# Editing a minibinder against an archaeal FERM domain-containing protein

The starting design is a minibinder of 64 residues in four helices, which rests against a helical surface and a neighboring loop of its target. That target is a FERM domain-containing protein, possibly a single domain of it, from unclassified Candidatus Bathyarchaeota.

Target sequence: MSKIKIAVPTRGDKGLEDYVSNVFGRSEKFTIIEVADGSVVNVDVVKNPAASYKHGTGPIVVKMLTDMGVTAVAAREFGLGVSILLEQNKIKKFKVEAESQVKEIVNKILEELGA

Starting design: SRILEEFKRLYRELKKDPYDRRRINRLARVGRRLFGPEDINELIKDPDNFRRFADLVFEFLTWQ

Predicted structure:
Amino acid sequence: MSKIKIAVPTRGDKGLEDYVSNVFGRSEKFTIIEVADGSVVNVDVVKNPAASYKHGTGPIVVKMLTDMGVTAVAAREFGLGVSILLEQNKIKKFKVEAESQVKEIVNKILEELGA
Amino acid sequence: SRILEEFKRLYRELKKDPYDRRRINRLARVGRRLFGPEDINELIKDPDNFRRFADLVFEFLTWQ
Repeated sequence: MSKIKIAVPTRGDKGLEDYVSNVFGRSEKFTIIEVADGSVVNVDVVKNPAASYKHGTGPIVVKMLTDMGVTAVAAREFGLGVSILLEQNKIKKFKVEAESQVKEIVNKILEELGA
Repeated sequence: SRILEEFKRLYRELKKDPYDRRRINRLARVGRRLFGPEDINELIKDPDNFRRFADLVFEFLTWQ
């Protein structure tokens, strides 16, 4: 059974209809999508605990994603430190275009993973 | 990677005296390469904030 958990930084709570935020570490929220056997089985929107911090937010976000069991993250850009921390914890990175819609991001990730 | 090992080595030196500006500055040089100069330059203004940031990164780098 193939199961992946995808995180996307978002400003709102519209789930699959929302759009990727341009900021990673200071995004207000993350939309978390669970996919099993090629189908979306859960969509959750969580507050970003790092949003209240002024600086050094990347490691805080990576810890949250790791603790939640996230296996893939999509974002506009990834900083060097964040990229290294994600790789150390086996979270795959997917660079996406600005204004990409969450559902389109999920579809592209599933296509790339052969799911 | 070499940059991660350098971070860990300099972090261990910082722990010996977290208020030593030379040790803070040495780790901060690596920190700027990893996390950007803006965040690091603000974090080092308060040694306690910088130490807490460094603690988190080190913990994360040493997880299995």

The binder's fourth helix lays hydrophobic side chains across a patch around target P59 and L85. Its second helix meets target G81, its third reaches the loop carrying target H55 and G56, and its first touches target I84 and Q88.

Every structure and every shift in binding described here comes from computation, and none has been checked by experiment. Each trial edits the running best, which at first is the starting design.

## Trial 1: D to G at position 39, L to F at position 43

Binder D39 forms a salt bridge with target R26 and hydrogen bonds with target H55 and the G56 backbone. Binder L43 leans on the same histidine. What happens when one shrinks and the other grows?

Prediction: Predicted affinity decreases, and no reliable binding pose emerges. Glycine cannot make aspartate's side-chain bonds, a likely cause, although the bulkier phenylalanine may contribute.

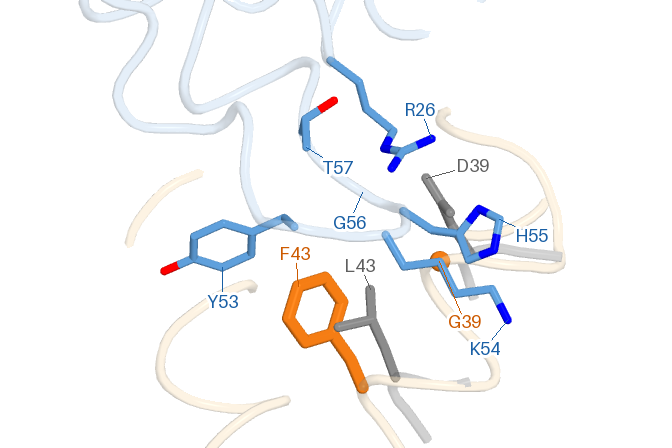
D to G at position 39 and L to F at position 43, with old side chains gray, new ones orange, and target residues, including R26, H55 and G56, blue. Dashes in these pictures mark polar contacts in a single prediction; the text follows the consensus of the predictions, so the two can differ.

## Trial 2: L to M at position 61, W to S at position 63

Binder L61 sits against target L85, while binder W63, in the tail, has no steady partner. How do a flexible methionine and a small serine compare?

Prediction: Predicted affinity increases, and both edits enter the running best. Binder M61 makes a backbone hydrogen bond to target Q88, and binder S63 grazes target Q88 and N89. Binder F60 trades target V62 and L85 for T66 and a backbone hydrogen bond to N89. The helix end seems to settle differently, though neither edit can be credited alone.

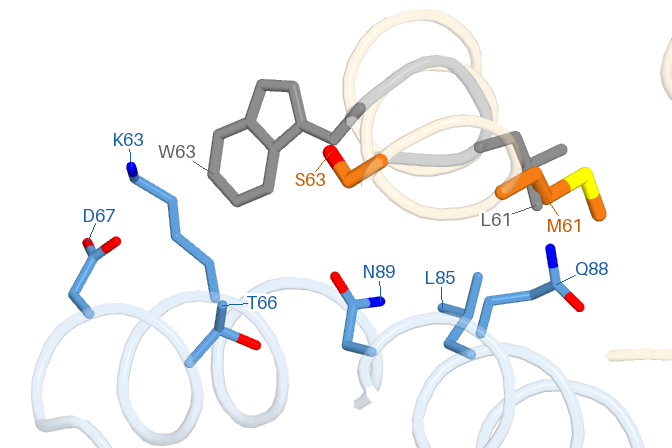
L to M at position 61 and W to S at position 63, near target L85, Q88 and N89.

## Trial 3: D to G at position 39, S to G at position 63

Binder D39 still bonds to target R26, H55 and G56, whereas binder S63 only brushes target Q88 and N89. What does removing both side chains do?

Prediction: Predicted affinity decreases sharply, and the binder cannot be placed with confidence. The aspartate has far more contacts to lose, so it is the likelier cause.

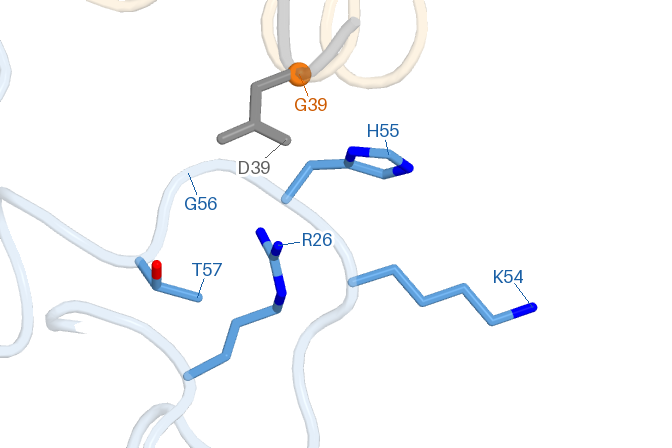
D to G at position 39, beside target R26, H55 and G56.

## Trial 4: R to F at position 33, D to Q at position 39

Binder R33 skims target L80, and binder D39 holds the target's H55 loop. Can an aromatic ring and a neutral amide take their places?

Prediction: There is a large decrease in predicted affinity, with no dependable pose. Glutamine can form hydrogen bonds, but it may be too long here, or the charge may be missed. The effect of binder F33 cannot be separated out.

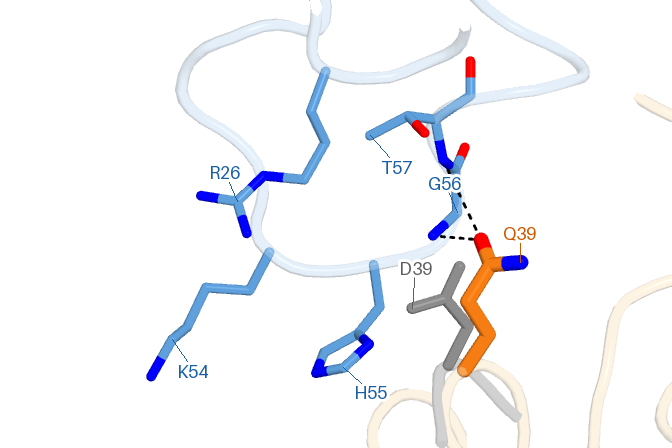
D to Q at position 39, with target R26, H55 and G56.

## Trial 5: L to R at position 4, F to P at position 60

Binder L4 touches target Q88, and binder F60 lies against target K63, T66 and N89. How do arginine and proline fare in these helices?

Prediction: Predicted affinity decreases greatly, leaving the pose uncertain. Proline lacks the backbone amide hydrogen that a helix uses and may distort the binder's fourth helix. The new charge at position 4 could add to the cost.

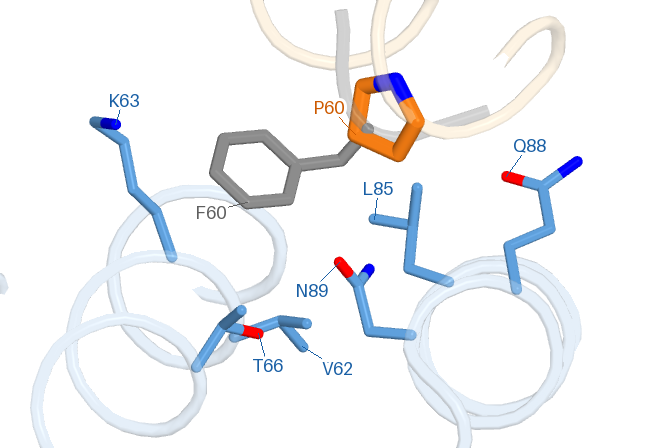
F to P at position 60, near target K63, T66 and N89.

## Trial 6: D to F at position 39

Besides its polar bonds to target R26, H55 and G56, binder D39 presses against that histidine. Would an aromatic ring suit the spot?

Prediction: This edit alone decreases predicted affinity steeply, and no convincing pose remains. The site probably needs a compact hydrogen-bond acceptor, and phenylalanine is bulky and nonpolar.

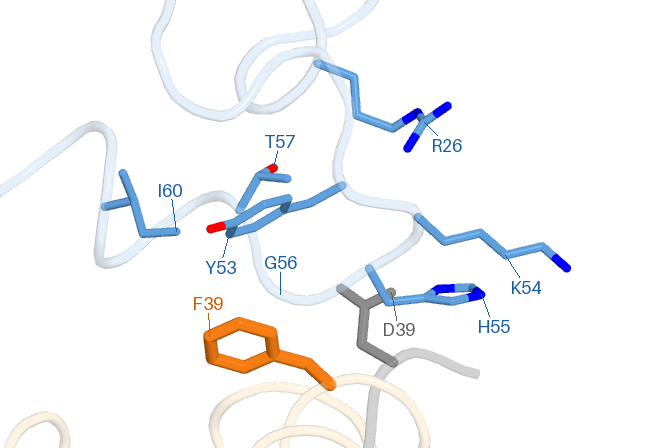
D to F at position 39, among target R26, H55, G56 and I60.

## Trial 7: R to I at position 33, E to H at position 42

Binder R33 makes only glancing contact with target L80, and binder E42 rests on target H55. What follows from replacing these two charged residues?

Prediction: Predicted affinity decreases. Both new side chains touch the target much as the old ones do, so the contacts do not explain the result.

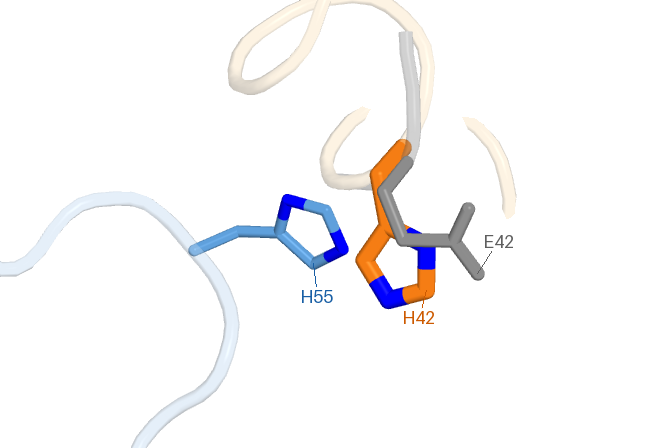
E to H at position 42, next to target H55.

## Trial 8: F to M at position 35, F to L at position 53

Binder F35 covers target P59, G81 and L85, while binder F53 meets target G56 and P59. Can other hydrophobic side chains stand in for the rings?

Prediction: Predicted affinity decreases by a wide margin, and the binder has no trustworthy placement. Flat rings often fit well against proline and glycine, so shape may matter at one or both positions.

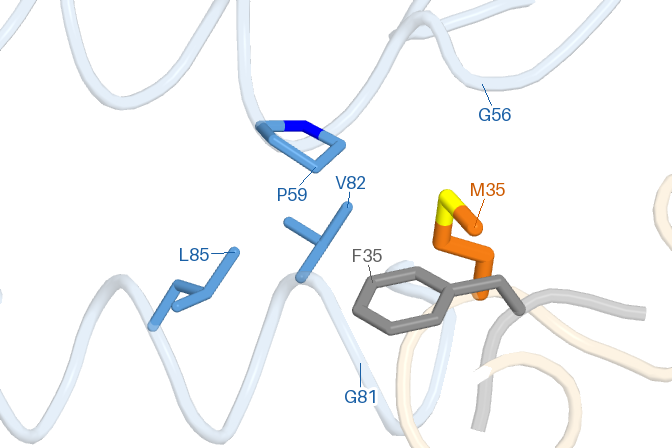
F to M at position 35, facing target P59, G81 and L85.

## Trial 9: E to F at position 42, M to R at position 61

Binder E42 contacts target H55, and binder M61 bonds through its backbone to target Q88. What do a ring and a positive charge bring?

Prediction: Predicted affinity is about unchanged, so neither edit is kept. Binder F42 still meets target H55, and binder R61 lightly touches target Q88 and N89. Among other shifts, binder F60 exchanges target T66 and its N89 hydrogen bond for P59 and V62. Gains and losses may cancel.

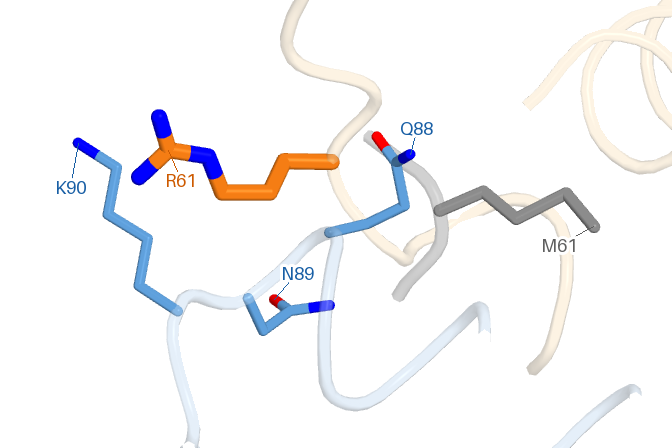
M to R at position 61, with the old binder laid onto the new pose, near target Q88, N89 and K90.

## Trial 10: L to Y at position 43, Q to T at position 64

In the running best, binder L43 just reaches target H55 and G56, and binder Q64 grazes target Q88 and K90. Do edits at such light contacts matter?

Prediction: A large decrease in predicted affinity follows, without a reliable pose. The old contacts offer little explanation. An aromatic ring at position 43 might crowd the target loop, as it might in trial 1, but neither trial isolates it.

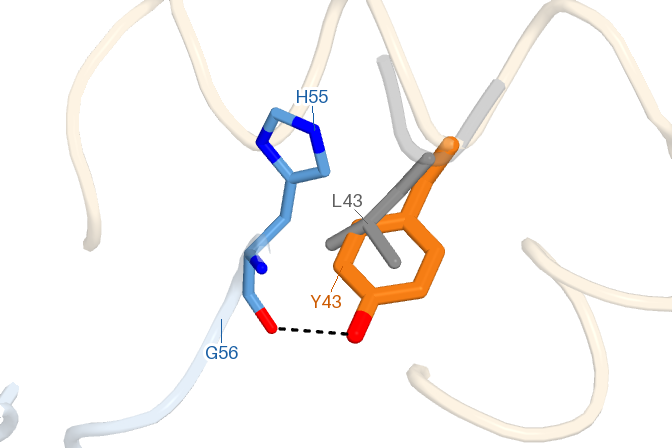
L to Y at position 43, beside target H55 and G56.

## Trial 11: E to T at position 42, F to S at position 60

Binder E42 lies on target H55, and binder F60 on target K63, T66 and N89. How do two small hydroxyl side chains perform?

Prediction: Predicted affinity increases, making this the running best. Binder T42 stays on target H55, while binder S60 meets target L85 and keeps the backbone hydrogen bond to N89. Phenylalanine may be an awkward fit at position 60, though the gain could also come from threonine.

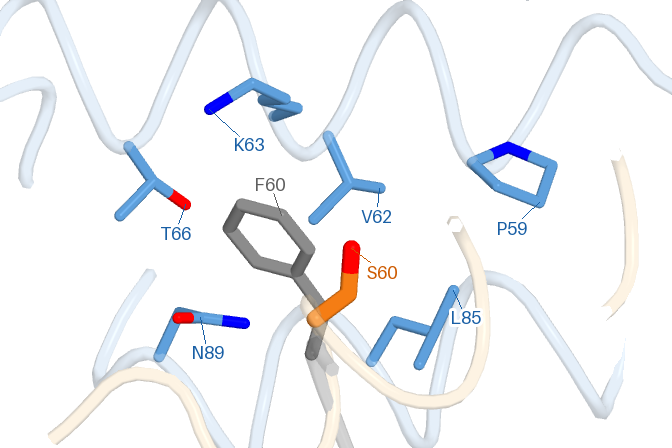
F to S at position 60, with target K63, T66, L85 and N89.

## Trial 12: S to L at position 60

Binder S60 contacts only target L85 and, through its backbone, N89. What does a larger, nonpolar side chain do here?

Prediction: Predicted affinity increases greatly, and the edit is carried forward. Binder L60 retains both contacts and adds target P59, V62 and K63. Leucine appears to fill a hydrophobic hollow that serine leaves mostly empty and that phenylalanine may fit less neatly.

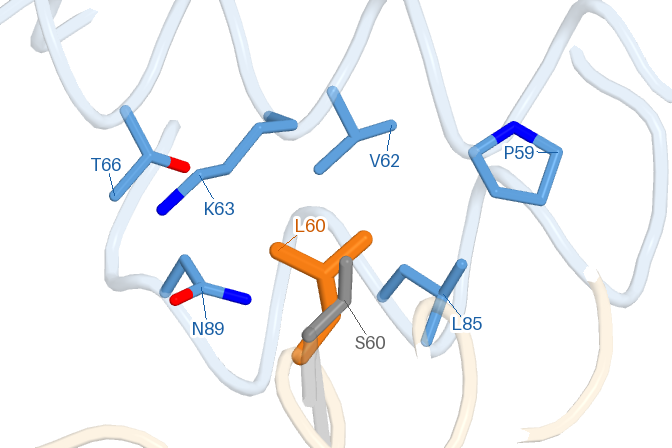
S to L at position 60, among target P59, V62, K63 and L85.

## Trial 13: F to L at position 53, L to I at position 60

Binder F53 covers target G56 and P59, and binder L60 nestles among target P59, V62, K63 and L85. How do two conservative edits play out?

Prediction: Together they decrease predicted affinity. Binder I60 keeps all of leucine's partners, but binder L53 loses target G56. Binder L4 and L34 also lose target Q88 and L80, respectively. The missing ring is a plausible cause, although isoleucine is also less favorable in helices.

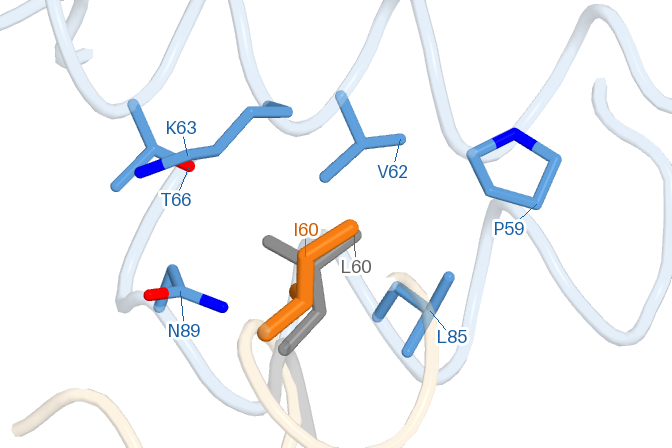
L to I at position 60, against target P59, V62, K63 and L85.

## Trial 14: L to P at position 4, F to N at position 53

Binder L4 rests on target I84 and Q88, and binder F53 on target G56 and P59. What changes with proline and a polar amide?

Prediction: Predicted affinity decreases sharply. Binder P4 keeps only target I84, and binder N53 merely brushes target H55 and G56. Binder L34 and F35 slip off target L80 and P59, respectively. Uncovering that target proline and disturbing the binder's first helix could both contribute.

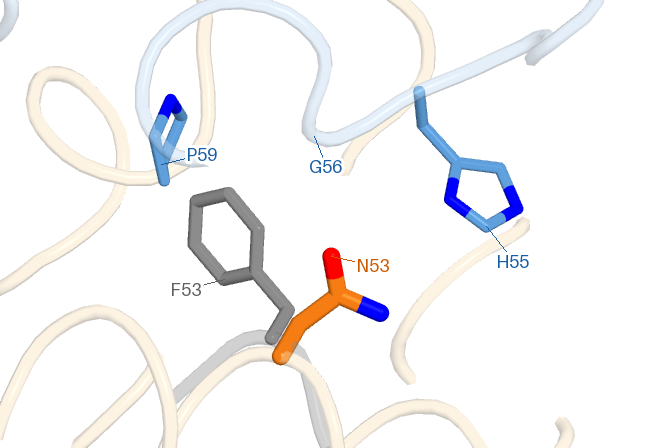
F to N at position 53, near target H55, G56 and P59.

## Trial 15: D to L at position 39, L to N at position 60

Binder D39 now hydrogen-bonds to target H55 and G56 without the R26 salt bridge, and binder L60 sits among target P59, V62, K63 and L85. What if the polar position turns nonpolar, and vice versa?

Prediction: The decrease in predicted affinity is large, and the pose is unresolved. Both edits look mismatched, since leucine cannot make aspartate's hydrogen bonds and asparagine brings an amide into a largely nonpolar site.

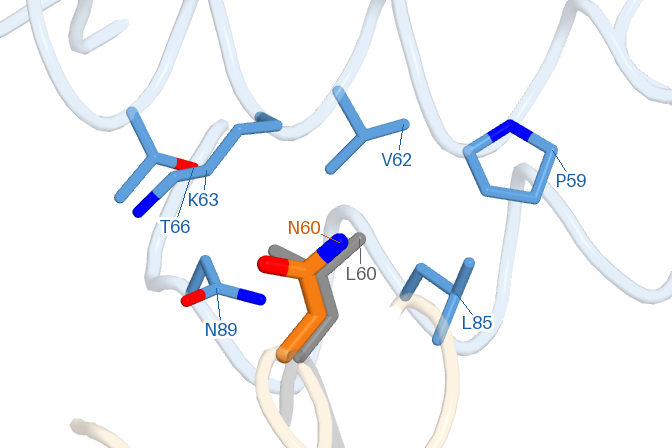
L to N at position 60, with the variant laid onto the earlier design's pose, near target P59, V62 and L85.

## Trial 16: F to L at position 35

Binder F35 spans target P59, G81 and L85. Can leucine do the same job?

Prediction: Predicted affinity decreases steeply. Binder L35 keeps target G81 and L85 but misses P59. Its neighbor L34 leaves target L80 and G81 for I84, losing a backbone hydrogen bond, while binder E59 gains contact with target K63. The ring probably both covers the proline and holds the binder's second helix in position.

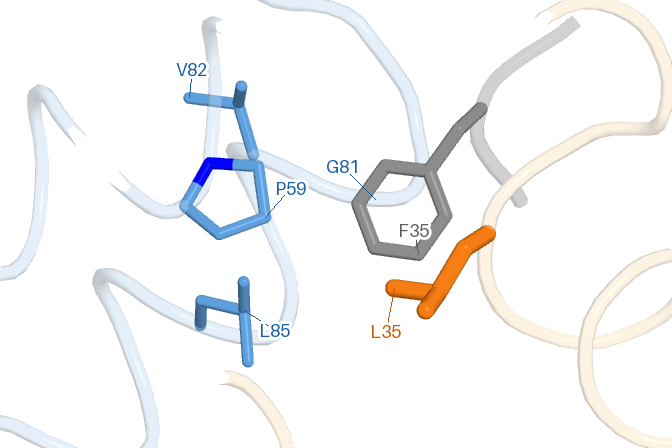
F to L at position 35, with target P59, G81, V82 and L85.

## The overall best design

The best design comes from trial 12, and its predicted affinity is far above that of the start. It carries E to T at position 42, F to L at position 60, L to M at position 61 and W to S at position 63.

Final design: SRILEEFKRLYRELKKDPYDRRRINRLARVGRRLFGPEDINTLIKDPDNFRRFADLVFELMTSQ

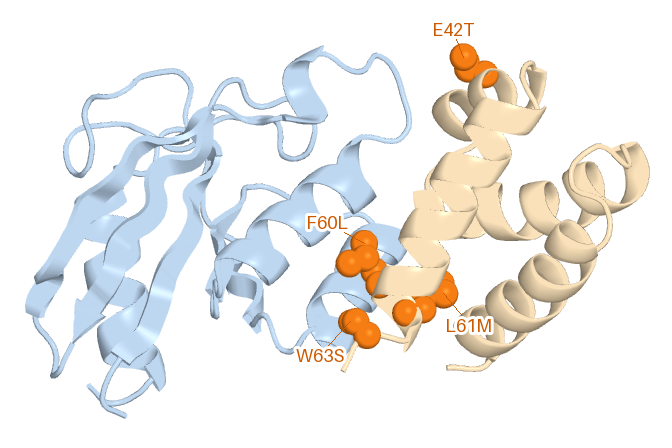
The whole final complex, with the target pale blue, the binder pale orange and the side chains that differ from the start as orange spheres.

## What this target wants from a binder

The predictions favor a closely fitted hydrophobic surface over target P59 and L85. That means phenylalanine at binder position 35, probably also at 53, and leucine at 60. Binder L4, L34, L56 and V57 extend this surface, though none is edited on its own.

Beside that patch, they favor aspartate at binder position 39, hydrogen-bonded to target H55 and G56. Every variant that replaces it has lower predicted affinity. Backbone hydrogen bonds from binder L34, L60 and M61 to target G81, N89 and Q88, respectively, line the edges. Binder E59 adds a salt bridge to target K63, and binder S63 a hydrogen bond to target N89. Binder positions 42 and 61 appear more tolerant of different side chains.

The predictions argue against giving up the aspartate or either ring, even when a ring's replacement is hydrophobic too. On the weaker evidence of paired edits, they also disfavor proline in the contacting helices and an aromatic side chain at binder position 43.